Researcher: The target is an S1 RNA-binding domain-containing protein from Bacillota, possibly just one domain of it. The site spans several strands, their adjoining loops and a short helix.

Target: MSIEVGNKLKGKVTGIKKFGAFVELPEGKSGLVHISEVADNYVEKVEDHLSVGDEVEVKVLSIADDGKISLSIKKAKDRPR

Starting antibody Fv: VH: EVQLVESGGGLVQPGGSLRLSCAASGFTISKTAMSWVRQAPGKGLEWVSVIPDESKIYYADSVKGRFTISRHNSKNTLYLQMNSLRAEDTAVYYCARLEAPEVVWGQGTTVTVSS VL: DIVMTQSPSFLSASVGDRVTITCRASQGDDDYDVAWYQQKPGKAPKLLIYAVSYLASGVPSRFSGSGSGTEFTLTISSLQPEDFATYYCQQGFGSGPETFGQGTKLEIK

This is the structural model for those sequences.
């Protein structure tokens, strides 16, 4: 899978912050899963759901001109109710 | 589509009460943090309250003890009970789902507190 | 309690100009979730930037955010006629006490 808006990719969690998780993608790229995009239910703390080294499926939400990539674990799954 | 619709605004005298409603569609409000944000005429945005889950409710100091946020999950509706209203509570009240990268706001409902 | 202070409160600029709006937090933090919103008269705010520098869905690339510690900026690299609006910064995105800056009104000449 190429890194394009709307595509789903496998990635690896490389960092945890209060506001989200950084995820390594193919070709040495990196993106951010915001805390609101980690799970379908409210997430209080990212570290309760993700750990450095986890493999996750993510959907590419946007790619900025400066190369910043926004990702979603929530939207990589089947549509929520 | 995801949508929020506020209702219940109106004219009320100082000391009075109103209950605002915010009906949600396209998502389940119990799964997200929900907020009330207000904007007085010609003024900036002011956060009022957030309900991340029922055990962790927060209020702005200006409304503590007078306003109560709640939600009825089976009706998919957020509420703001406003008591002991003051002139400075006059504003458009928005409900919002503050999620990145897509924030959802309602259209707002107007509360006017005046004699 | 974190106070977010914007400057300038009012700004007038021409189409094509580079515009910078600054938001200063009363305390420094490496983990602030700073957001920026655009609001046009009679409309609800629209999210532009979150997590300091990440562009929201569908937002034009002329918008960018940066900052750390106590100082955060929104930049519009080439101002367009549709960018006249009021801009707000925010800290505390949806998970606790939230704080908005007082706003910056941008007029286009």
């Amino acid at each position: 899978m190429s890194i394009e808006v709307g595509n789903k990719l496998k990635g690896k969690v490389t960092g945890i912050k209060k506001f989200g998780a950084f995820v390594e993608l193919p070709e040495g790229k990196s993106g951010l899963v915001h805390i609101s995009e980690v799970a379908d239910n409210y997430v209080e703390k990212v570290e309760d759901h993700l750990s450095v080294g986890d493999e996750v499926e993510v959907k590419v939400l946007s790619i900025a001109d400066d190369g910043k990539i926004s990702l979603s674990i929530k939207k990589a799954k089947d549509r929520p109710r | 589509e995801v949508q929020l619709v506020e209702s219940g605004g109106g004219l009320v005298q100082p000391g009075g009460s109103l209950r605002l409603s915010c009906a949600a569609s396209g998502f389940t409000i119990s799964k997200t943090a929900m907020s009330w944000v207000r904007q007085a005429p010609g003024k900036g945005l002011e956060w009022v309250s957030v309900i991340p889950d029922e055990s962790k409710i927060y209020y702005a100091d200006s409304v503590k003890g007078r306003f109560t946020i709640s939600r009825h999950n089976s009706k998919n509706t957020l509420y703001l009970q406003m008591n002991s209203l003051r002139a400075e509570d006059t504003a458009v009240y928005y409900c919002a789902r503050l999620e990145a990268p897509e924030v959802v706001w309602g259209q707002g409902t107007t509360v006017t507190v005046s004699s | 309690d974190i106070v977010m202070t914007q400057s300038p409160s009012f700004l007038s600029a021409s189409v094509g100009d580079r515009v910078t709006i600054t938001c200063r937090a009363s305390q420094g933090d490496d983990d602030y979730d700073v957001a920026w919103y655009q609001q046009k008269p009679g409309k609800a705010p629209k999210l532009l930037i979150y997590a300091v520098s990440y562009l929201a869905s569908g937002v034009p690339s002329r918008f960018s955010g940066s900052g750390s510690g106590t100082e955060f900026t929104l930049t519009i690299s080439s101002l367009q006629p549709e960018d006249f609006a009021t801009y707000y910064c925010q800290q505390g995105f949806g998970s606790g006490p939230e704080t908005f800056g007082q706003g910056t009104k941008l007029e286009i000449k």

Modeller: Nothing is measured in a lab: structures and outcomes alike are computed. Numbering is sequential along each chain. Antibody residues are labelled heavy or light, and all others are the target's. Each mutant is compared with the template, the best design so far.

Researcher: Characterise the effect on binding of light Tyr54 to His with light Ser95 to Asp.

Modeller: Unfavourable: predicted binding suffers. In the template, light Tyr54 in CDR-L2 rests against Leu32 and Lys68, while light Ser95 in CDR-L3 grazes Tyr42. The mutant has no reliable pose, so the cause is unclear.

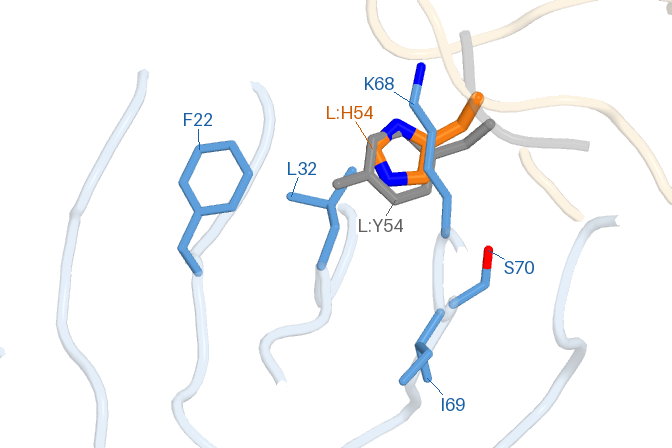
Light Tyr54 to His near Leu32 and Lys68, with the old side chain gray, the new one orange and target residues blue. Each close-up shows one of several predicted models, with close polar atoms joined by dashes; the description keeps to bonds found in a majority of the models.

Researcher: Is light Ser95 to Gln alone likely to gain or lose affinity?

Modeller: It is predicted to gain. The longer amide packs against Ile35 and hydrogen-bonds to Tyr42, probably filling a gap serine cannot span. This becomes the template.

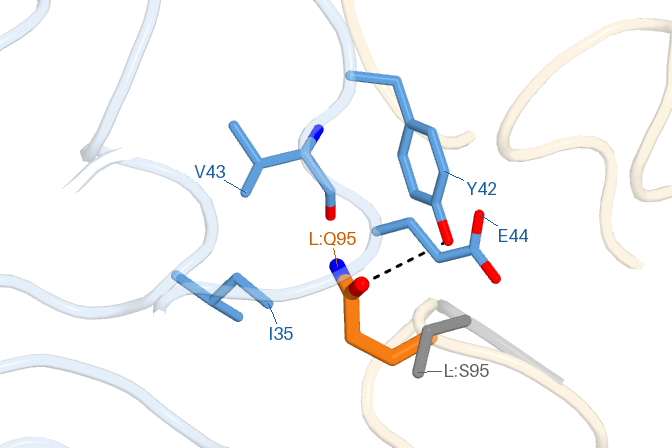
Light Ser95 to Gln with Ile35 and Tyr42.

Researcher: With heavy Pro52 to Ile, light Asp33 to Asn and light Tyr50 to Gln, would binding suffer?

Modeller: Yes, severely, by prediction. Heavy Pro52 in CDR-H2 normally lies against Tyr42. Light Asp33 in CDR-L1 touches Phe19 and hydrogen-bonds to His34, and framework light Tyr50 contacts His34 and bonds to Ser70. No dependable pose emerges, and blame cannot be divided.

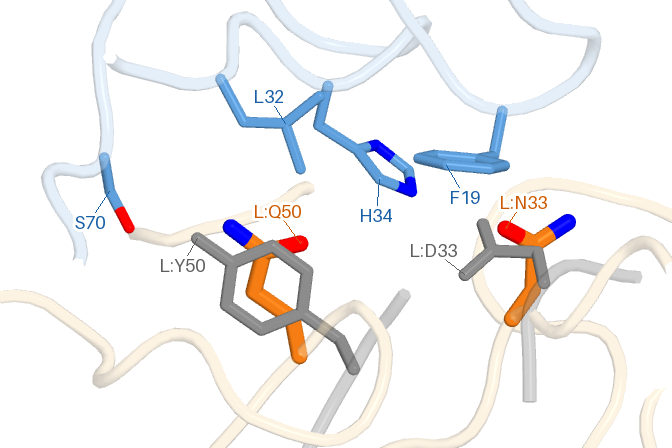
Light Tyr50 to Gln and Asp33 to Asn around Phe19, His34 and Ser70.

Researcher: I'm curious whether light Ala51 to Val with light Phe93 to Pro holds the target more firmly.

Modeller: No, far less firmly in the prediction. The CDR-L2 valine keeps Phe19 and adds Leu32, but proline in CDR-L3 gives up the ring's contact with His34. Heavy Glu99 also loses its salt bridge to Lys74. Uncovering His34 may matter, though neither change is isolated.

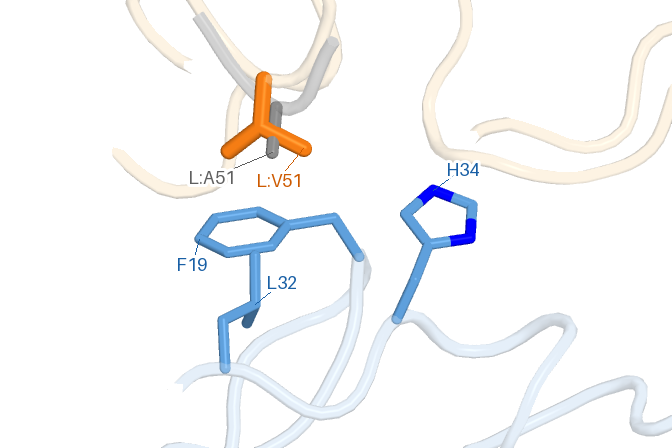
Light Ala51 to Val beside Phe19, Leu32 and His34.

Researcher: Would heavy Lys56 to Ser be worth keeping?

Modeller: Not especially; predicted binding barely changes. This CDR-H2 lysine pairs with Glu44, whereas serine makes no lasting contact. The salt bridge seems dispensable, perhaps because water competes for both charges. The template stays.

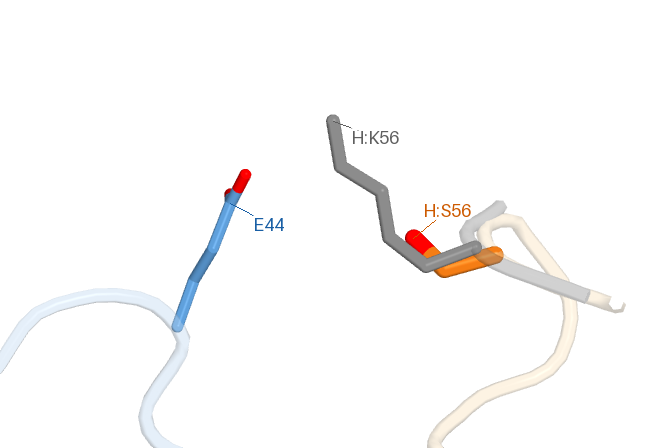
Heavy Lys56 to Ser near Glu44.

Researcher: Does changing light Tyr50 and light Tyr54 both to Arg reduce affinity?

Modeller: Yes, predicted affinity falls sharply, with no trustworthy pose. The rings cover His34, Leu32 and Lys68. Flexible, positive side chains plausibly suit that surface poorly, especially beside a lysine.

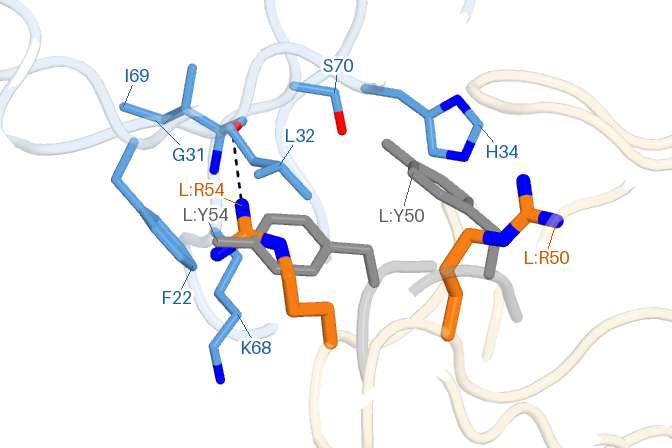
Light Tyr50 and Tyr54 to Arg among Leu32, His34, Lys68 and Ser70.

Researcher: Characterise heavy Pro101 to Thr with light Gln95 to Tyr.

Modeller: Unfavourable: modelled binding declines. Threonine in CDR-H3 still meets Leu61 and tyrosine still meets Ile35, but the hydrogen bond to Tyr42 disappears. That loss, or a looser loop without proline, could be responsible.

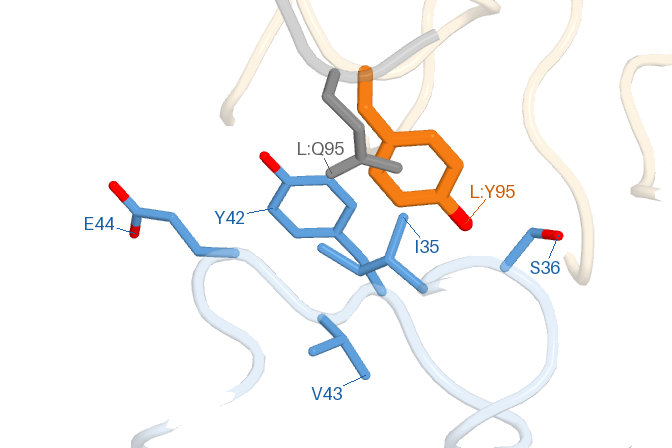
Light Gln95 to Tyr with Ile35 and Tyr42.

Researcher: Is heavy Lys56 to Tyr with light Ser57 to Thr likely to gain or lose affinity?

Modeller: Likely neither; predicted affinity holds. Tyrosine trades the Glu44 salt bridge for packing against Tyr42, and the CDR-L2 threonine just brushes Ser62. Light Gln95 loses its bond to Tyr42, so gains and losses may cancel. Neither change is kept.

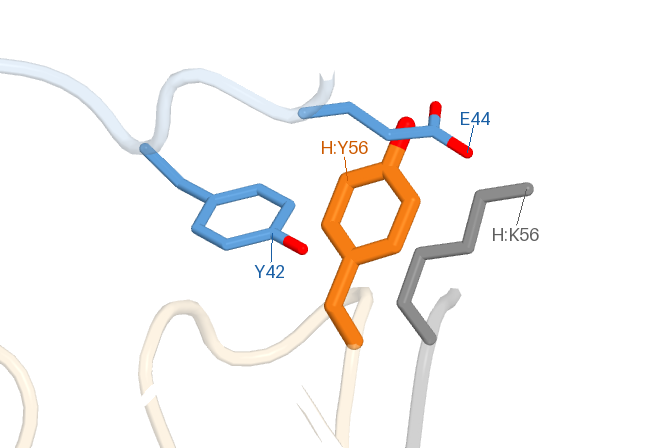
Heavy Lys56 to Tyr between Tyr42 and Glu44.

Researcher: With light Ser53 to Trp, would binding suffer?

Modeller: Yes, it is predicted to. This CDR-L2 serine only skims Asp66 and Lys68. Tryptophan leans on Lys68, but the bond between light Gln95 and Tyr42 goes, suggesting that the bulk shifts the overall fit.

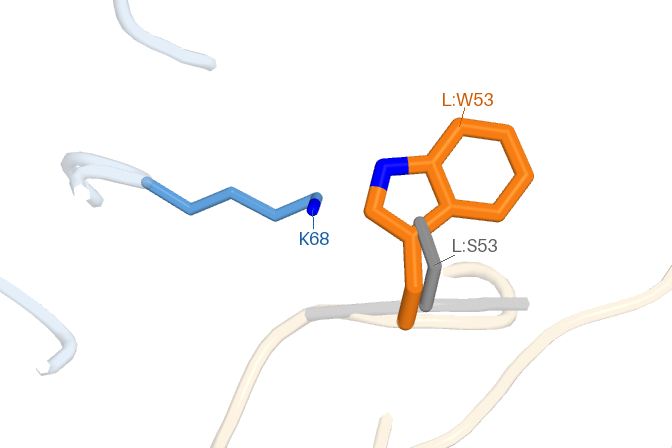
Light Ser53 to Trp beside Lys68.

Researcher: Do heavy Glu54 to Asp, heavy Ala100 to Pro and light Val52 to Ile together hold the target more firmly?

Modeller: Yes, more firmly, as modelled. Proline keeps the His34 contact, loses a backbone bond to Ser36 and may stiffen CDR-H3. Isoleucine in CDR-L2 just reaches Phe19, while heavy position 54 in CDR-H2 stays off the target. Light Tyr54 gains Phe22, and heavy Lys56 gains Tyr42. The credit cannot be split, and all three enter the template.

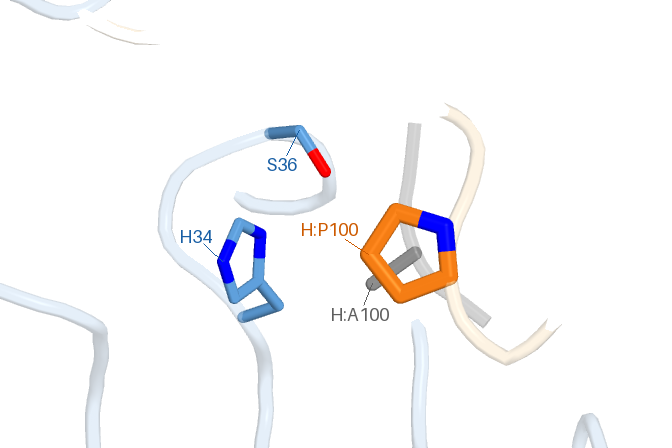
Heavy Ala100 to Pro with His34 and Ser36.

Researcher: Would light Asp31 to Trp be worth keeping?

Modeller: No, predicted binding declines steeply. The CDR-L1 aspartate lies against Lys17 and Lys18, and tryptophan retains only Lys18. Heavy Glu99 also loses its salt bridge, now with Lys75. A small acid presumably suits the lysine pair better than a large neutral ring.

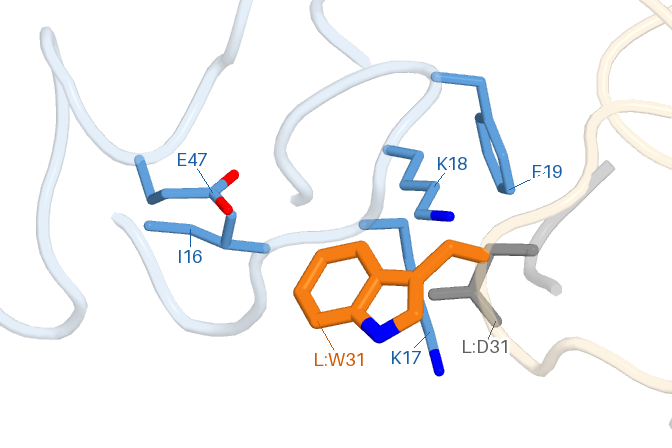
Light Asp31 to Trp near Lys17, Lys18 and Phe19.

Researcher: Does heavy Lys56 to Ser with heavy Pro101 to Ser reduce affinity?

Modeller: Yes, predicted affinity drops. Position 56 lets go of Tyr42 and Glu44, and position 101 of Leu61. Serine at 56 is harmless on the earlier template, which points to the proline, although the lysine now has more to lose.

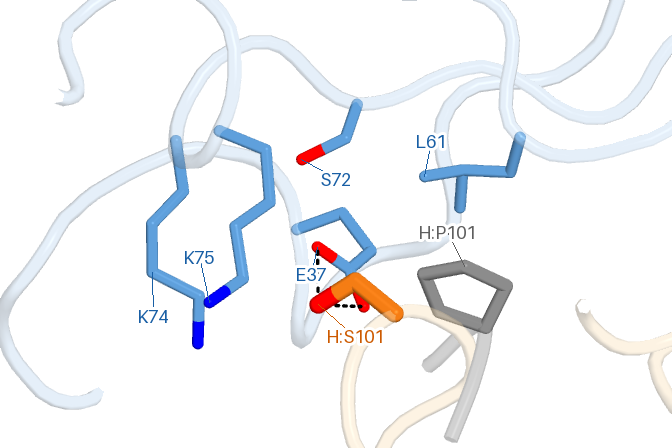
Heavy Pro101 to Ser near Leu61, with the old binder laid onto the new pose.

Researcher: Characterise light Ala51 to Ser with light Tyr54 to Arg.

Modeller: Strongly unfavourable for predicted binding. Serine still touches Phe19. Arginine keeps Leu32 and Lys68 and bonds to the Ile69 backbone, but loses Phe22. This greasy patch seems to prefer tyrosine, though every replacement comes with another change.

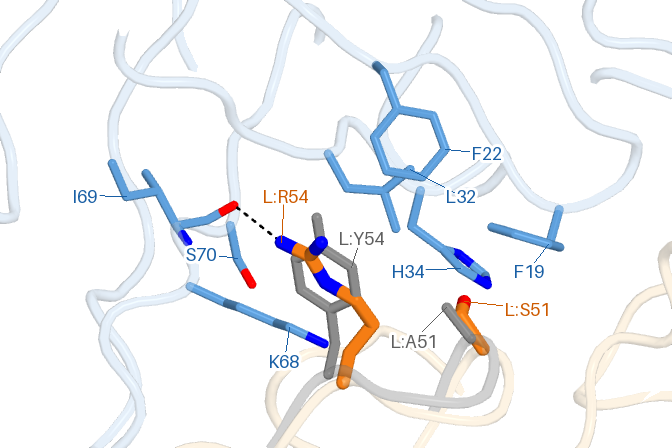
Light Ala51 to Ser and Tyr54 to Arg among Phe19, Phe22, Leu32 and Ile69.

Researcher: Is light Asp33 to Trp with light Gln95 to Val likely to gain or lose affinity?

Modeller: It is expected to lose a great deal. Tryptophan lies against Phe19 and His34, and valine against Ile35, but the hydrogen bonds to His34 and Tyr42 both vanish. Light Tyr50 also leaves His34. Nonpolar contact apparently cannot replace those polar links.

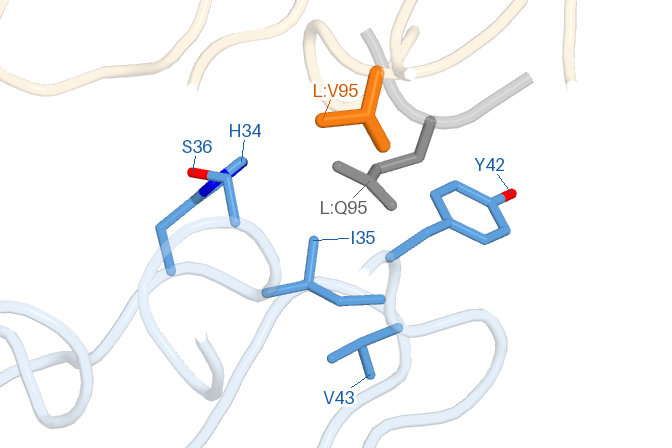
Light Gln95 to Val with Ile35 and Tyr42.

Researcher: With light Leu55 to Arg, would binding suffer?

Modeller: Yes, badly, in the prediction. This CDR-L2 leucine nestles against Ala64 and Asp66. Arginine instead forms a salt bridge with Asp65, while framework light Ser61 loses its hold on Asp65 and light Tyr54 leaves Phe22. Close fit seems worth more here than a charge pair.

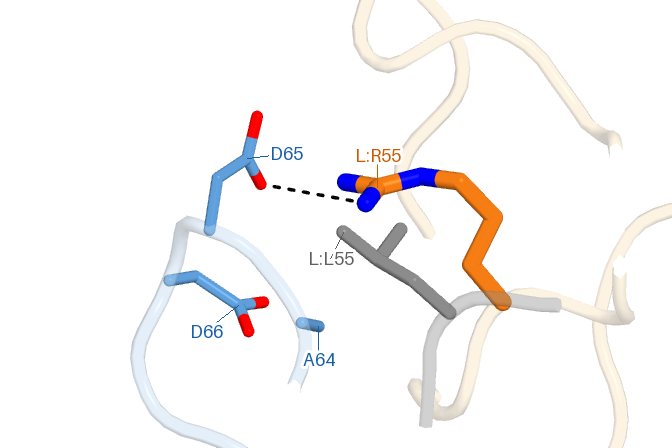
Light Leu55 to Arg beside Ala64, Asp65 and Asp66.

Researcher: Does light Asp33 to Tyr with light Phe93 to Tyr hold the target more firmly?

Modeller: No, far less firmly, as computed. Light Tyr93 spreads across Lys18, Phe19, His34 and Ile35, with a backbone bond to His34. Light Tyr33 keeps Phe19 but loses aspartate's bond to His34, and heavy Glu99 parts from Lys75. The extra bulk may crowd the site.

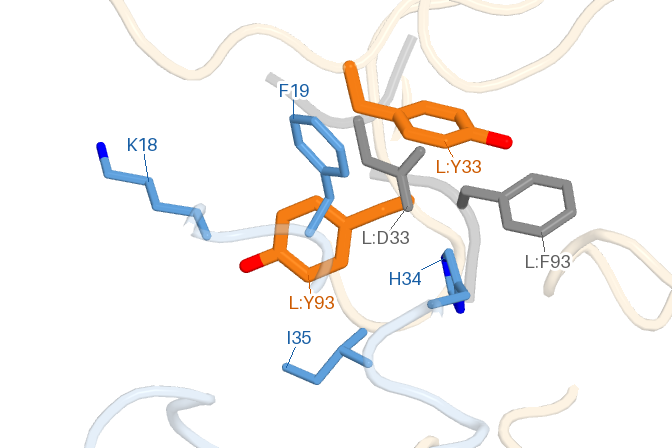
Light Asp33 and Phe93 to Tyr around Lys18, Phe19, His34 and Ile35.

Researcher: Would heavy Lys31 to Asp with light Val34 to Ile be worth keeping?

Modeller: Yes, predicted binding improves, and both join the template. Heavy position 31 in CDR-H1 keeps its backbone bond to Lys74, and an acid may suit that positive neighbour. Light position 34 in CDR-L1 stays off the target, while heavy Tyr58 gains a hydrogen bond to Tyr42. The contacts do not reveal which change helps.

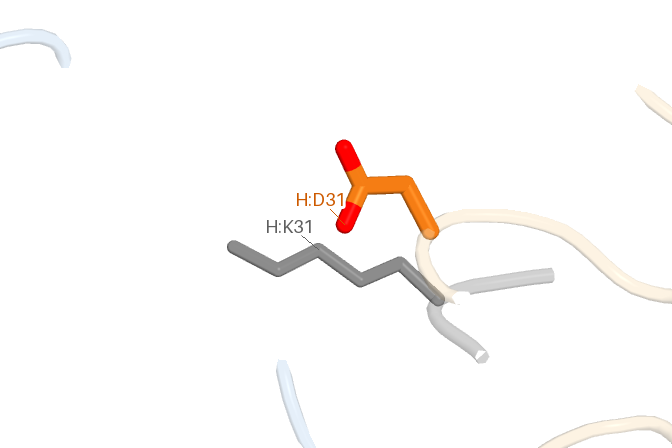
Heavy Lys31 to Asp, with no target residue close enough to draw.

Researcher: Does heavy Tyr58 to Phe with light Ser57 to Thr reduce affinity?

Modeller: No, predicted affinity rises, and both are kept. The CDR-H2 phenylalanine swaps the hydrogen bond to Tyr42 for ring packing, while threonine loses a faint touch on Ser62. The packing is a plausible cause, but is not isolated.

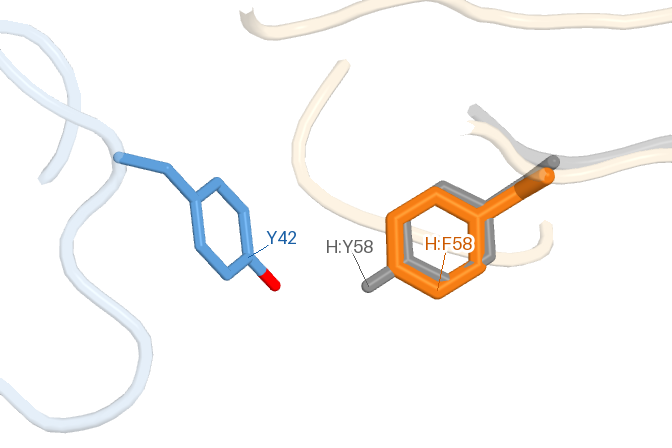
Heavy Tyr58 to Phe beside Tyr42.

Researcher: Which design is best overall?

Modeller: That one, with a confidently modelled interface and predicted binding far better than the start. It carries heavy Asp31, Asp54, Phe58 and Pro100, and light Ile34, Ile52, Thr57 and Gln95.

Final design: VH: EVQLVESGGGLVQPGGSLRLSCAASGFTISDTAMSWVRQAPGKGLEWVSVIPDDSKIFYADSVKGRFTISRHNSKNTLYLQMNSLRAEDTAVYYCARLEPPEVVWGQGTTVTVSS VL: DIVMTQSPSFLSASVGDRVTITCRASQGDDDYDIAWYQQKPGKAPKLLIYAISYLATGVPSRFSGSGSGTEFTLTISSLQPEDFATYYCQQGFGQGPETFGQGTKLEIK

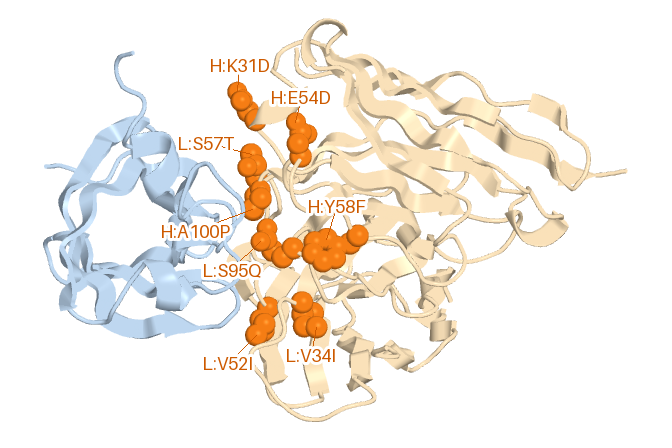
The final complex, with the target pale blue, the binder pale orange and side chains that differ from the start as orange spheres.

Researcher: What does this target want from a binder?

Modeller: The predictions favour surrounding His34 with the rings of light Tyr50, light Phe93 and heavy Pro100, plus a hydrogen bond from light Asp33. They favour acids at light 29 and 31 facing Lys17 and Lys18. Nonpolar contact comes from light Ala51 and Ile52 at Phe19, light Tyr54 at Phe22 and Leu32, light Leu55 at Ala64, and heavy Pro101 at Leu61. Light Gln95 links Ile35 and Tyr42, and heavy Pro52 and Phe58 enclose Tyr42, while heavy 56 is tolerant.

They disfavour tryptophan at light 31 or 53 and arginine at light 55. Less certainly, since these changes come in combinations, they disfavour arginine at light 50 or 54, large rings at light 33 and losing heavy Pro101. An added contact seldom appears to pay when it disturbs the existing fit.